# Tuning a nanobody against a gammaproteobacterial endonuclease

The starting design was a 114-residue nanobody that sat with CDR2 against a hydrophobic patch on an endonuclease from Gammaproteobacteria. Its framework held the target's N-terminus, while CDR1 and CDR3 reached nearby loops. All structures and changes in binding described here were computed, and none was measured.

Target: MFIKDIDFQVSFSDFSEKHYKKRFQKKYTKEWAITEKAIIESLKRVYRLKDTDRLDCIKFCEPYGLFKFDFAVAGTQKSPKKSGNRIILFLDNEKENIDVLLIYHKDDLEKRRSETEAWKYLIKNNFPTIWKNIFNSHDNP

Starting nanobody: DVQLQESGGGLVQAGGSLRLSCAASGSSATIYSAGWWRQAPGKEREFVARIYFIGVTELADSVKGRFTISIDSAENTLALQMNRLKPEDTAVYYCFARGRRDYWGQGTQVTVSS

Numbering runs sequentially along each chain, with no antibody scheme, and all mutations are in the binder.

## CDR2 and the surface around target Glu62

The first mutant was Y32E+Y52M+G55Q. Binder Tyr32 lay against target Glu62, Pro63, Asn93 and Glu94, Tyr52 touched target Phe60 and hydrogen-bonded to Glu62, and Gly55 grazed target Lys50. Predicted binding was greatly reduced, and no reliable pose emerged. Losing two rings and placing an acid among target glutamates could both have hurt.

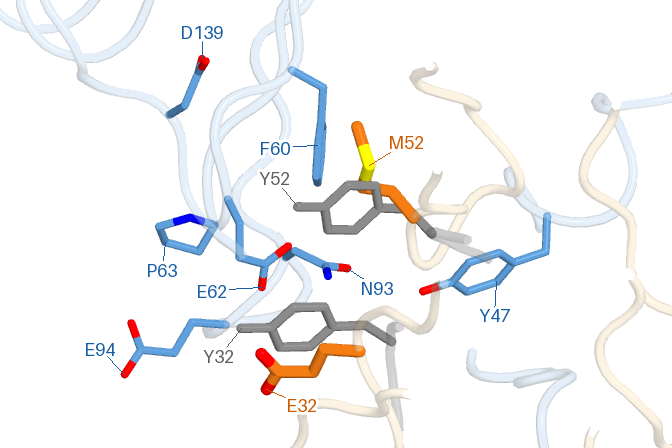
Y32E and Y52M near target Phe60, Glu62 and Glu94, with old side chains gray, new ones orange and target residues blue. Throughout, dashed lines are the polar contacts of just the one model drawn; the discussion ignores those that don't recur across predictions.

R50M+I54T+E58S changed binder Ile54, which nestled among target Val46, Tyr47, Phe60, Phe67 and Leu91, along with the lightly engaged Arg50 and unengaged Glu58. It ranked far lower than the start and could not be placed with confidence. A small polar threonine probably suited that greasy patch poorly, though its effect was not isolated.

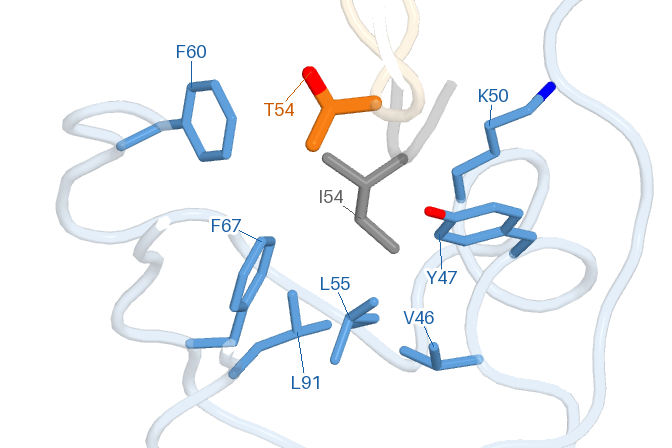
I54T among target Val46, Tyr47, Phe60, Phe67 and Leu91.

Y52A alone removed the ring that touched target Phe60 and Glu62. This was a better predicted binder and became the running best. Ala52 still met target Phe60, and three other binder residues gained partners: Ser33 hydrogen-bonded to target Glu62, Arg50 formed a salt bridge with target Asp139, and Arg98 bonded to the backbone of target Asn140. The smaller side chain may have let these polar groups settle closer.

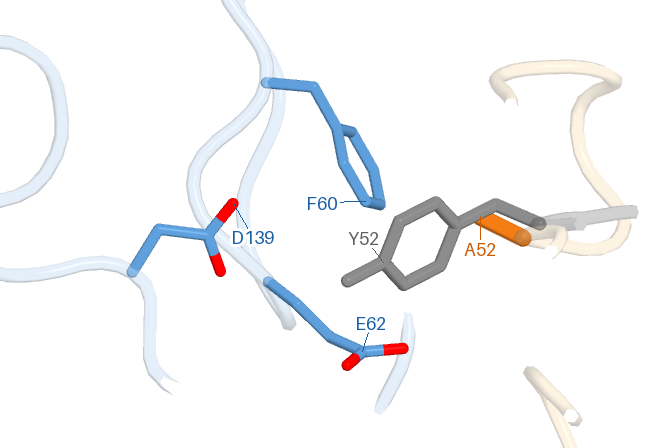
Y52A beside target Phe60, Glu62 and Asp139.

In A29W+I54V+R98P, the residues replaced were Ala29, which skimmed target Lys4 and Glu96, Ile54 in the hydrophobic patch, and Arg98, which bonded to target Glu62 and Asn140. The mutant came out far behind in the prediction, with no dependable pose. Proline cannot keep a salt bridge and valine fills less space, so either might have contributed.

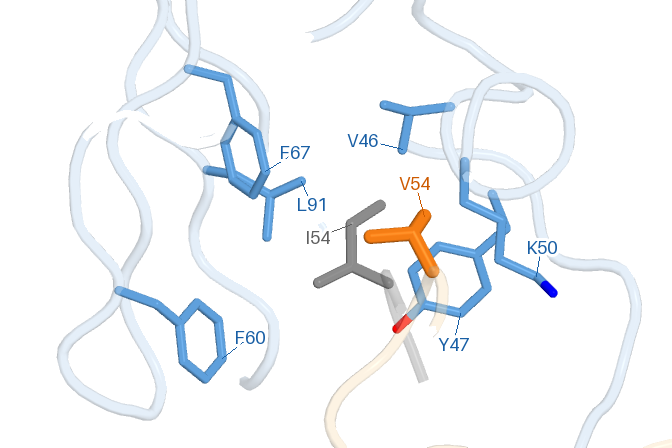
I54V laid onto the earlier design's pose, near target Val46, Tyr47, Phe60 and Phe67.

F53S replaced a ring resting on target Phe2, Ile3 and Tyr47. The modelled interface deteriorated. Ser53 found a hydrogen bond to target Asn93, but binder Ile54 lost target Tyr47 and binder Ala24 lost its backbone bond to target Met1. The polar contact apparently did not repay the lost hydrophobic packing.

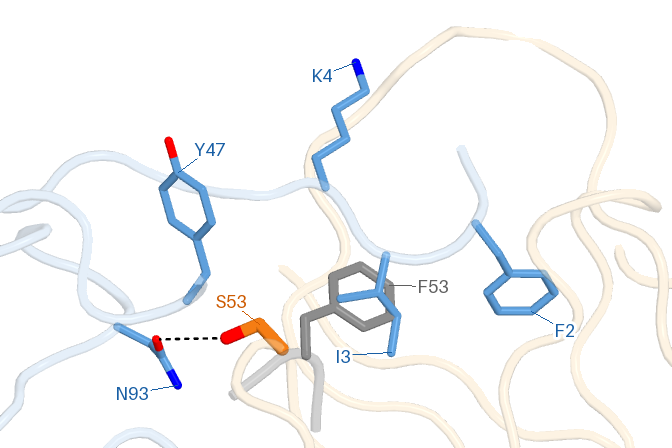
F53S with target Phe2, Ile3, Tyr47 and Asn93.

## The edges near target Lys4 and Asp139

A29S added a hydroxyl to a residue that only brushed target Lys4 and Glu96. Predicted binding was essentially unchanged, and the mutation was not kept. Ser29 barely reached target Lys4, suggesting that the hydroxyl had little to engage.

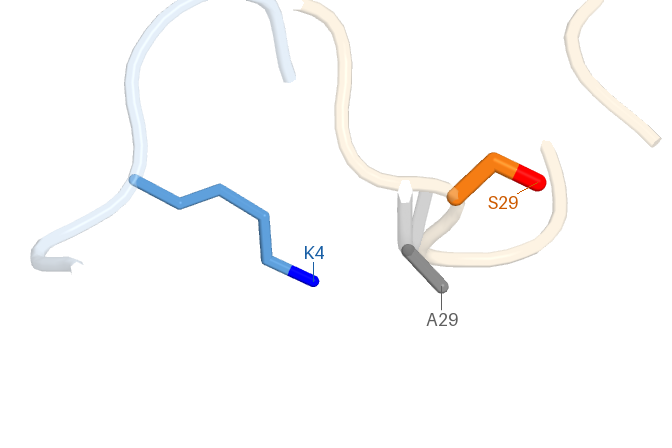
A29S next to target Lys4.

S28T+V56I+E58K came next. Binder Ser28 grazed target Met1 and Lys4, Val56 leaned on target Cys57 and Phe60, and Glu58 sat near the like-charged target Asp139. Predicted binding improved, and all three joined Y52A in the running best. Lys58 hydrogen-bonded to the backbone of target Asp139, Ile56 kept the same partners and Thr28 stayed peripheral. Relief of charge repulsion is a plausible reason, although the mutations were not tried separately.

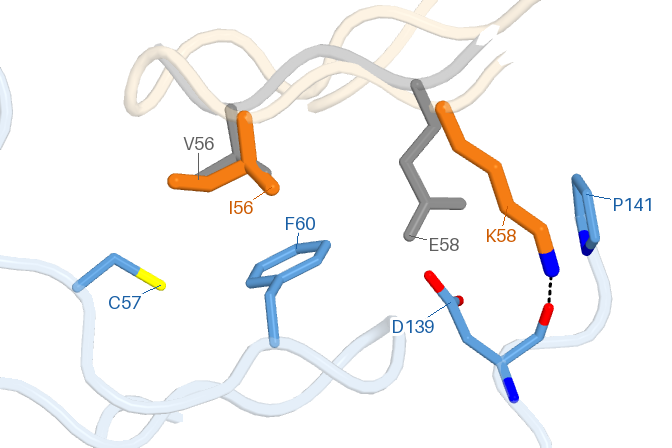
V56I and E58K with target Cys57, Phe60, Asp139 and Pro141.

T30S+K58E+R100S altered Thr30, in faint contact with target Lys4 and Glu96, Lys58, bonded to target Asp139, and Arg100, which had no steady partner. It was a much poorer predicted binder, and its pose was uncertain. The likeliest culprit was the acid restored beside target Asp139.

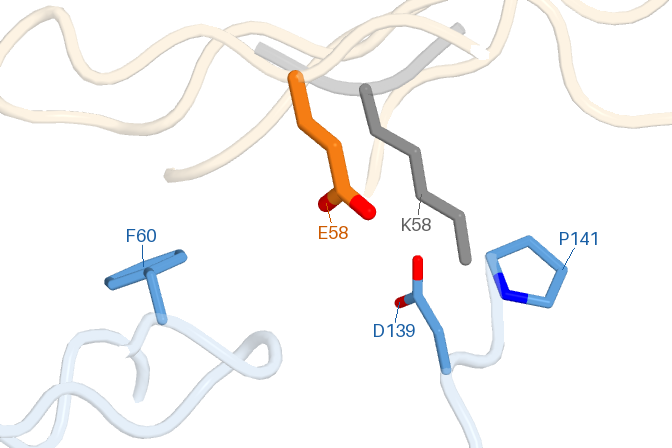
K58E near target Phe60, Asp139 and Pro141.

## Binder positions 32, 53 and 54

Y32W+I54R+G55I involved Tyr32, spread across target Lys4, Glu62, Pro63, Asn93 and Glu94, Ile54 in the hydrophobic patch, and Gly55 near target Lys50. The modelled interface deteriorated sharply. Trp32 kept most of those partners and Ile55 met target Lys50, but Arg54 left the patch for target Met1 and Ile3. The cost of burying a charge probably kept it out.

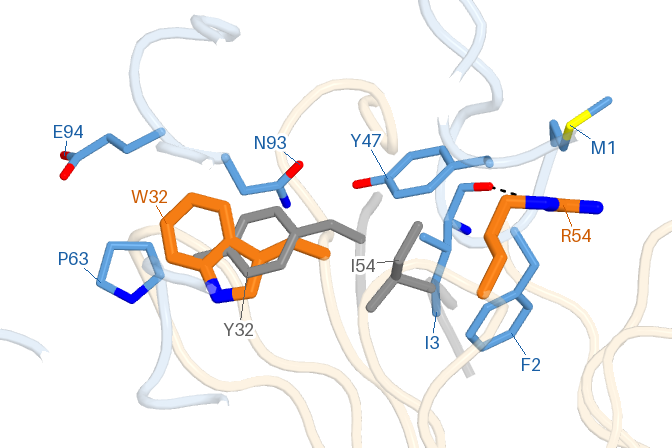
Y32W and I54R with target Met1, Ile3, Pro63 and Asn93.

A29S+Y32W+R98K changed the same tyrosine, the peripheral Ala29, and Arg98, which paired with target Glu62. It ranked far lower. Trp32 hydrogen-bonded to target Glu62, but Lys98 touched that glutamate without a salt bridge, and binder Phe53 shifted from target Phe2, Ile3 and Tyr47 toward Leu91 and Asn93. The larger ring or the shorter cation may have disturbed the fit.

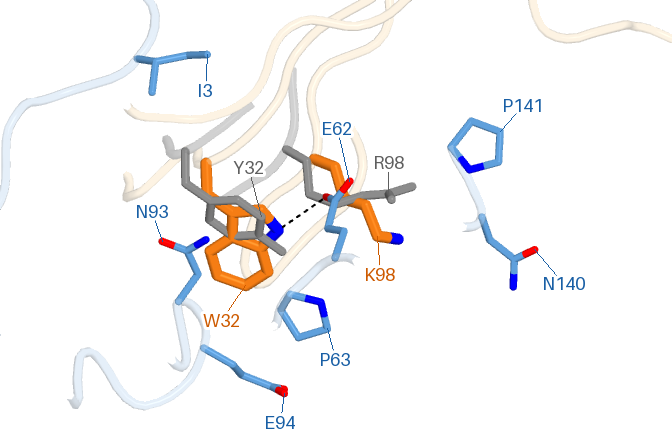
Y32W and R98K around target Glu62, Pro63, Asn93 and Glu94.

Y32L+S33A+F53A replaced Tyr32 on the target loops, Ser33 at target Glu62, and Phe53 on target Phe2, Ile3 and Tyr47. Predicted binding fell steeply. Leu32 retained only target Glu94 and a backbone bond to Asn93, both alanines made little contact, and binder Arg50 and Arg98 lost their salt bridges to target Glu62. Packing and the polar network seem to have weakened together.

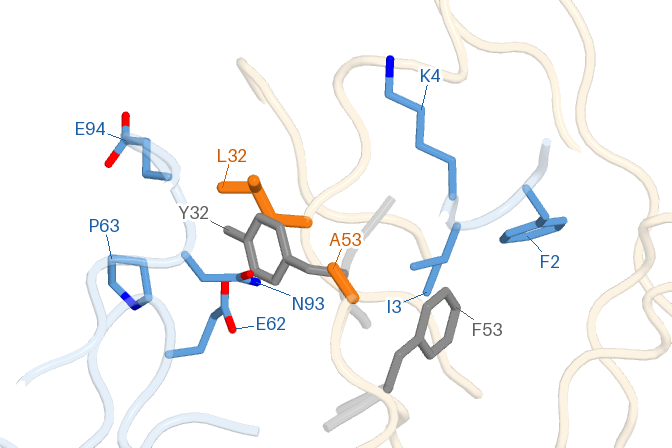
Y32L and F53A with target Ile3, Glu62, Asn93 and Glu94.

F53M+I54Y+K58M exchanged Phe53 near the target's N-terminus, Ile54 on target Val46, Tyr47, Phe60 and Phe67, and Lys58 at target Asp139. In the prediction it came out far behind. Met53 moved to target Phe8 and Asn93, Tyr54 reached only target Lys50 and Phe67, and Met58 touched target Asp139 without a hydrogen bond. Tyrosine may have been too bulky for the patch.

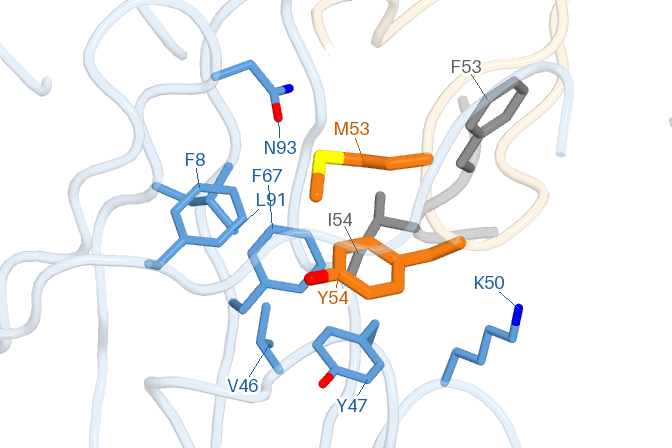
I54Y and F53M with target Phe8, Lys50, Phe67 and Asn93.

F53V+I54L+R98N changed the same hydrophobic pair and the arginine bridging to target Glu62. The result was a far poorer predicted binder. Leu54 stayed in the patch, but Val53 met target Ile3, Phe60 and Asn93 without reaching Tyr47, and Asn98 scarcely contacted target Glu62. The missing ring and salt bridge look the more probable causes.

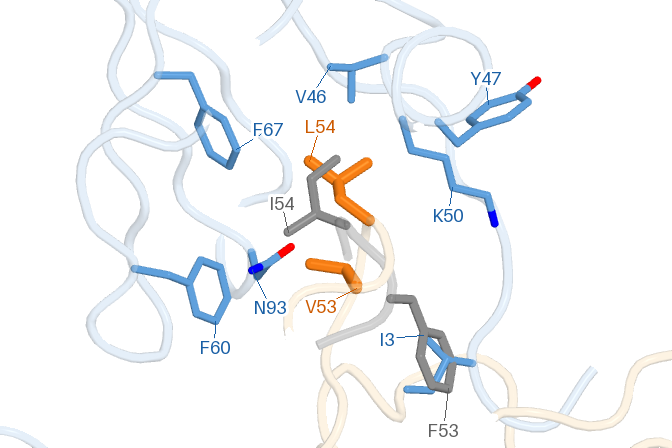
I54L and F53V with target Ile3, Val46, Tyr47 and Phe67.

## The CDR1 rim and the hydrophobic patch

T30R lengthened a residue that just reached target Lys4 and Glu96. It ranked lower. Arg30 formed no salt bridge with the nearby target glutamates, while binder Ser33 lost its bond to target Glu62 and binder Phe53 lost target Ile3. The long side chain may have nudged CDR1 without gaining a firm partner.

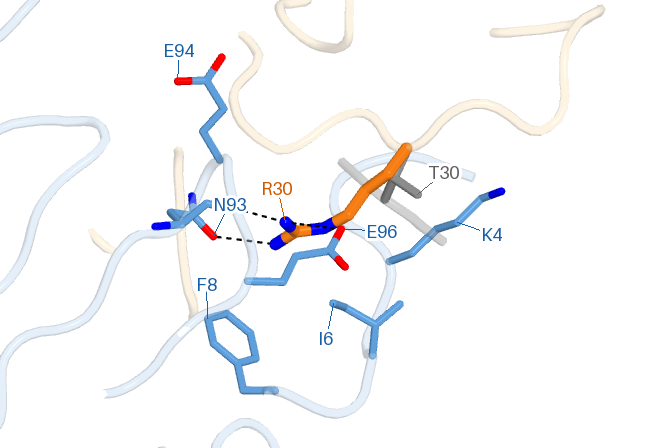
T30R near target Lys4, Glu94 and Glu96.

I54L+K58E+D102E altered Ile54 in the patch, Lys58 at target Asp139, and Asp102, which had no lasting contact. Predicted binding was reduced. Leu54 touched only target Lys50 and Phe67, Glu102 remained free, and Glu58 again faced target Asp139. Repulsion there would fit the earlier K58E mutant.

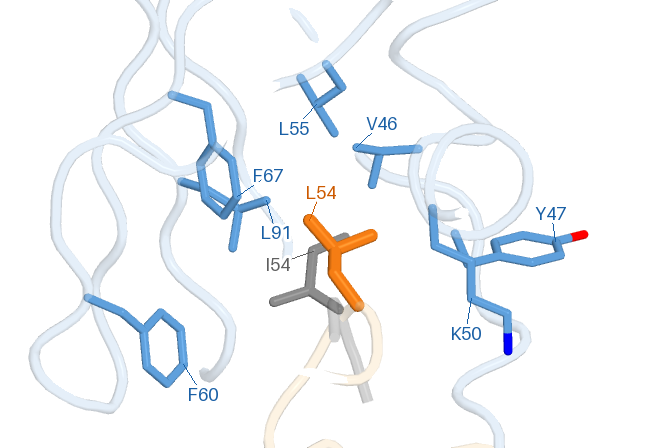
I54L with target Val46, Tyr47, Lys50 and Phe67.

T30S+I54L+R100K changed Thr30 near target Lys4 and Glu96, Ile54 in the patch, and the unengaged Arg100. It came out ahead in the prediction and became the running best. Leu54 lay against target Val46, Tyr47, Lys50 and Phe67, while binder Phe53 gave up target Phe2 and gained Ile6 and Phe8. Neither Ser30 nor Lys100 held a steady contact, so repacking around CDR2 is a reasonable guess. However, leucine had also appeared in two lower-ranked mutants and cannot be credited alone.

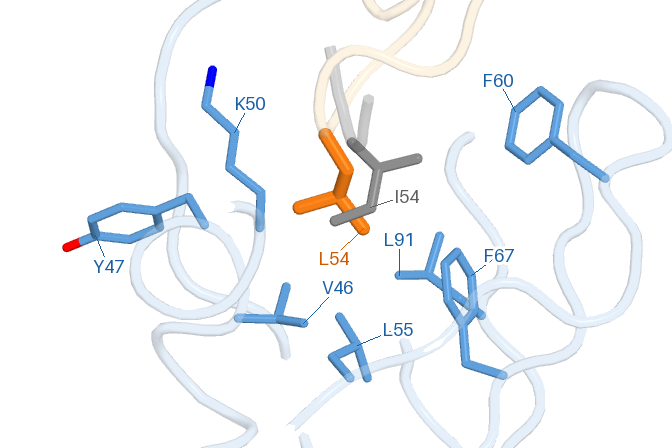
I54L amid target Val46, Tyr47, Lys50, Phe60 and Phe67.

## The whole interface

The overall best carried S28T+T30S+Y52A+I54L+V56I+E58K+R100K. It was a far better predicted binder than the start, with a confidently modelled interface.

Its sequence: DVQLQESGGGLVQAGGSLRLSCAASGSTASIYSAGWWRQAPGKEREFVARIAFLGITKLADSVKGRFTISIDSAENTLALQMNRLKPEDTAVYYCFARGKRDYWGQGTQVTVSS

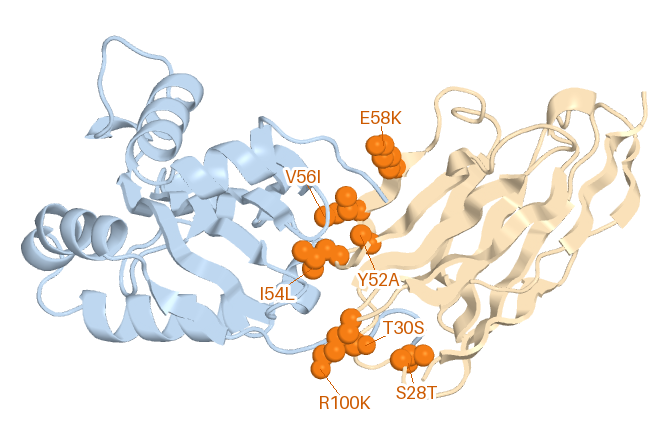
The final complex, with the target pale blue, the binder pale orange and side chains that differ from the start as orange spheres.

The predictions favor a hydrophobic CDR2 tip on the binder: phenylalanine at 53, leucine or isoleucine at 54, and an aliphatic residue at 56, together covering target Ile3, Val46, Tyr47, Phe60 and Phe67. Beside it, they favor a small alanine at 52, with binder Tyr32, Ser33, Arg50 and Arg98 gathered around target Glu62, and Lys58 facing target Asp139. Binder Cys22, Ala24, Ile71, Asn76 and Leu78 held the target's N-terminus but were never varied.

The clearest things to avoid, from single mutations, are serine at binder position 53 and arginine at 30. Combined mutants also argue against an acid at 58, a small, charged or aromatic residue at 54, and replacing binder Tyr32 or Arg98.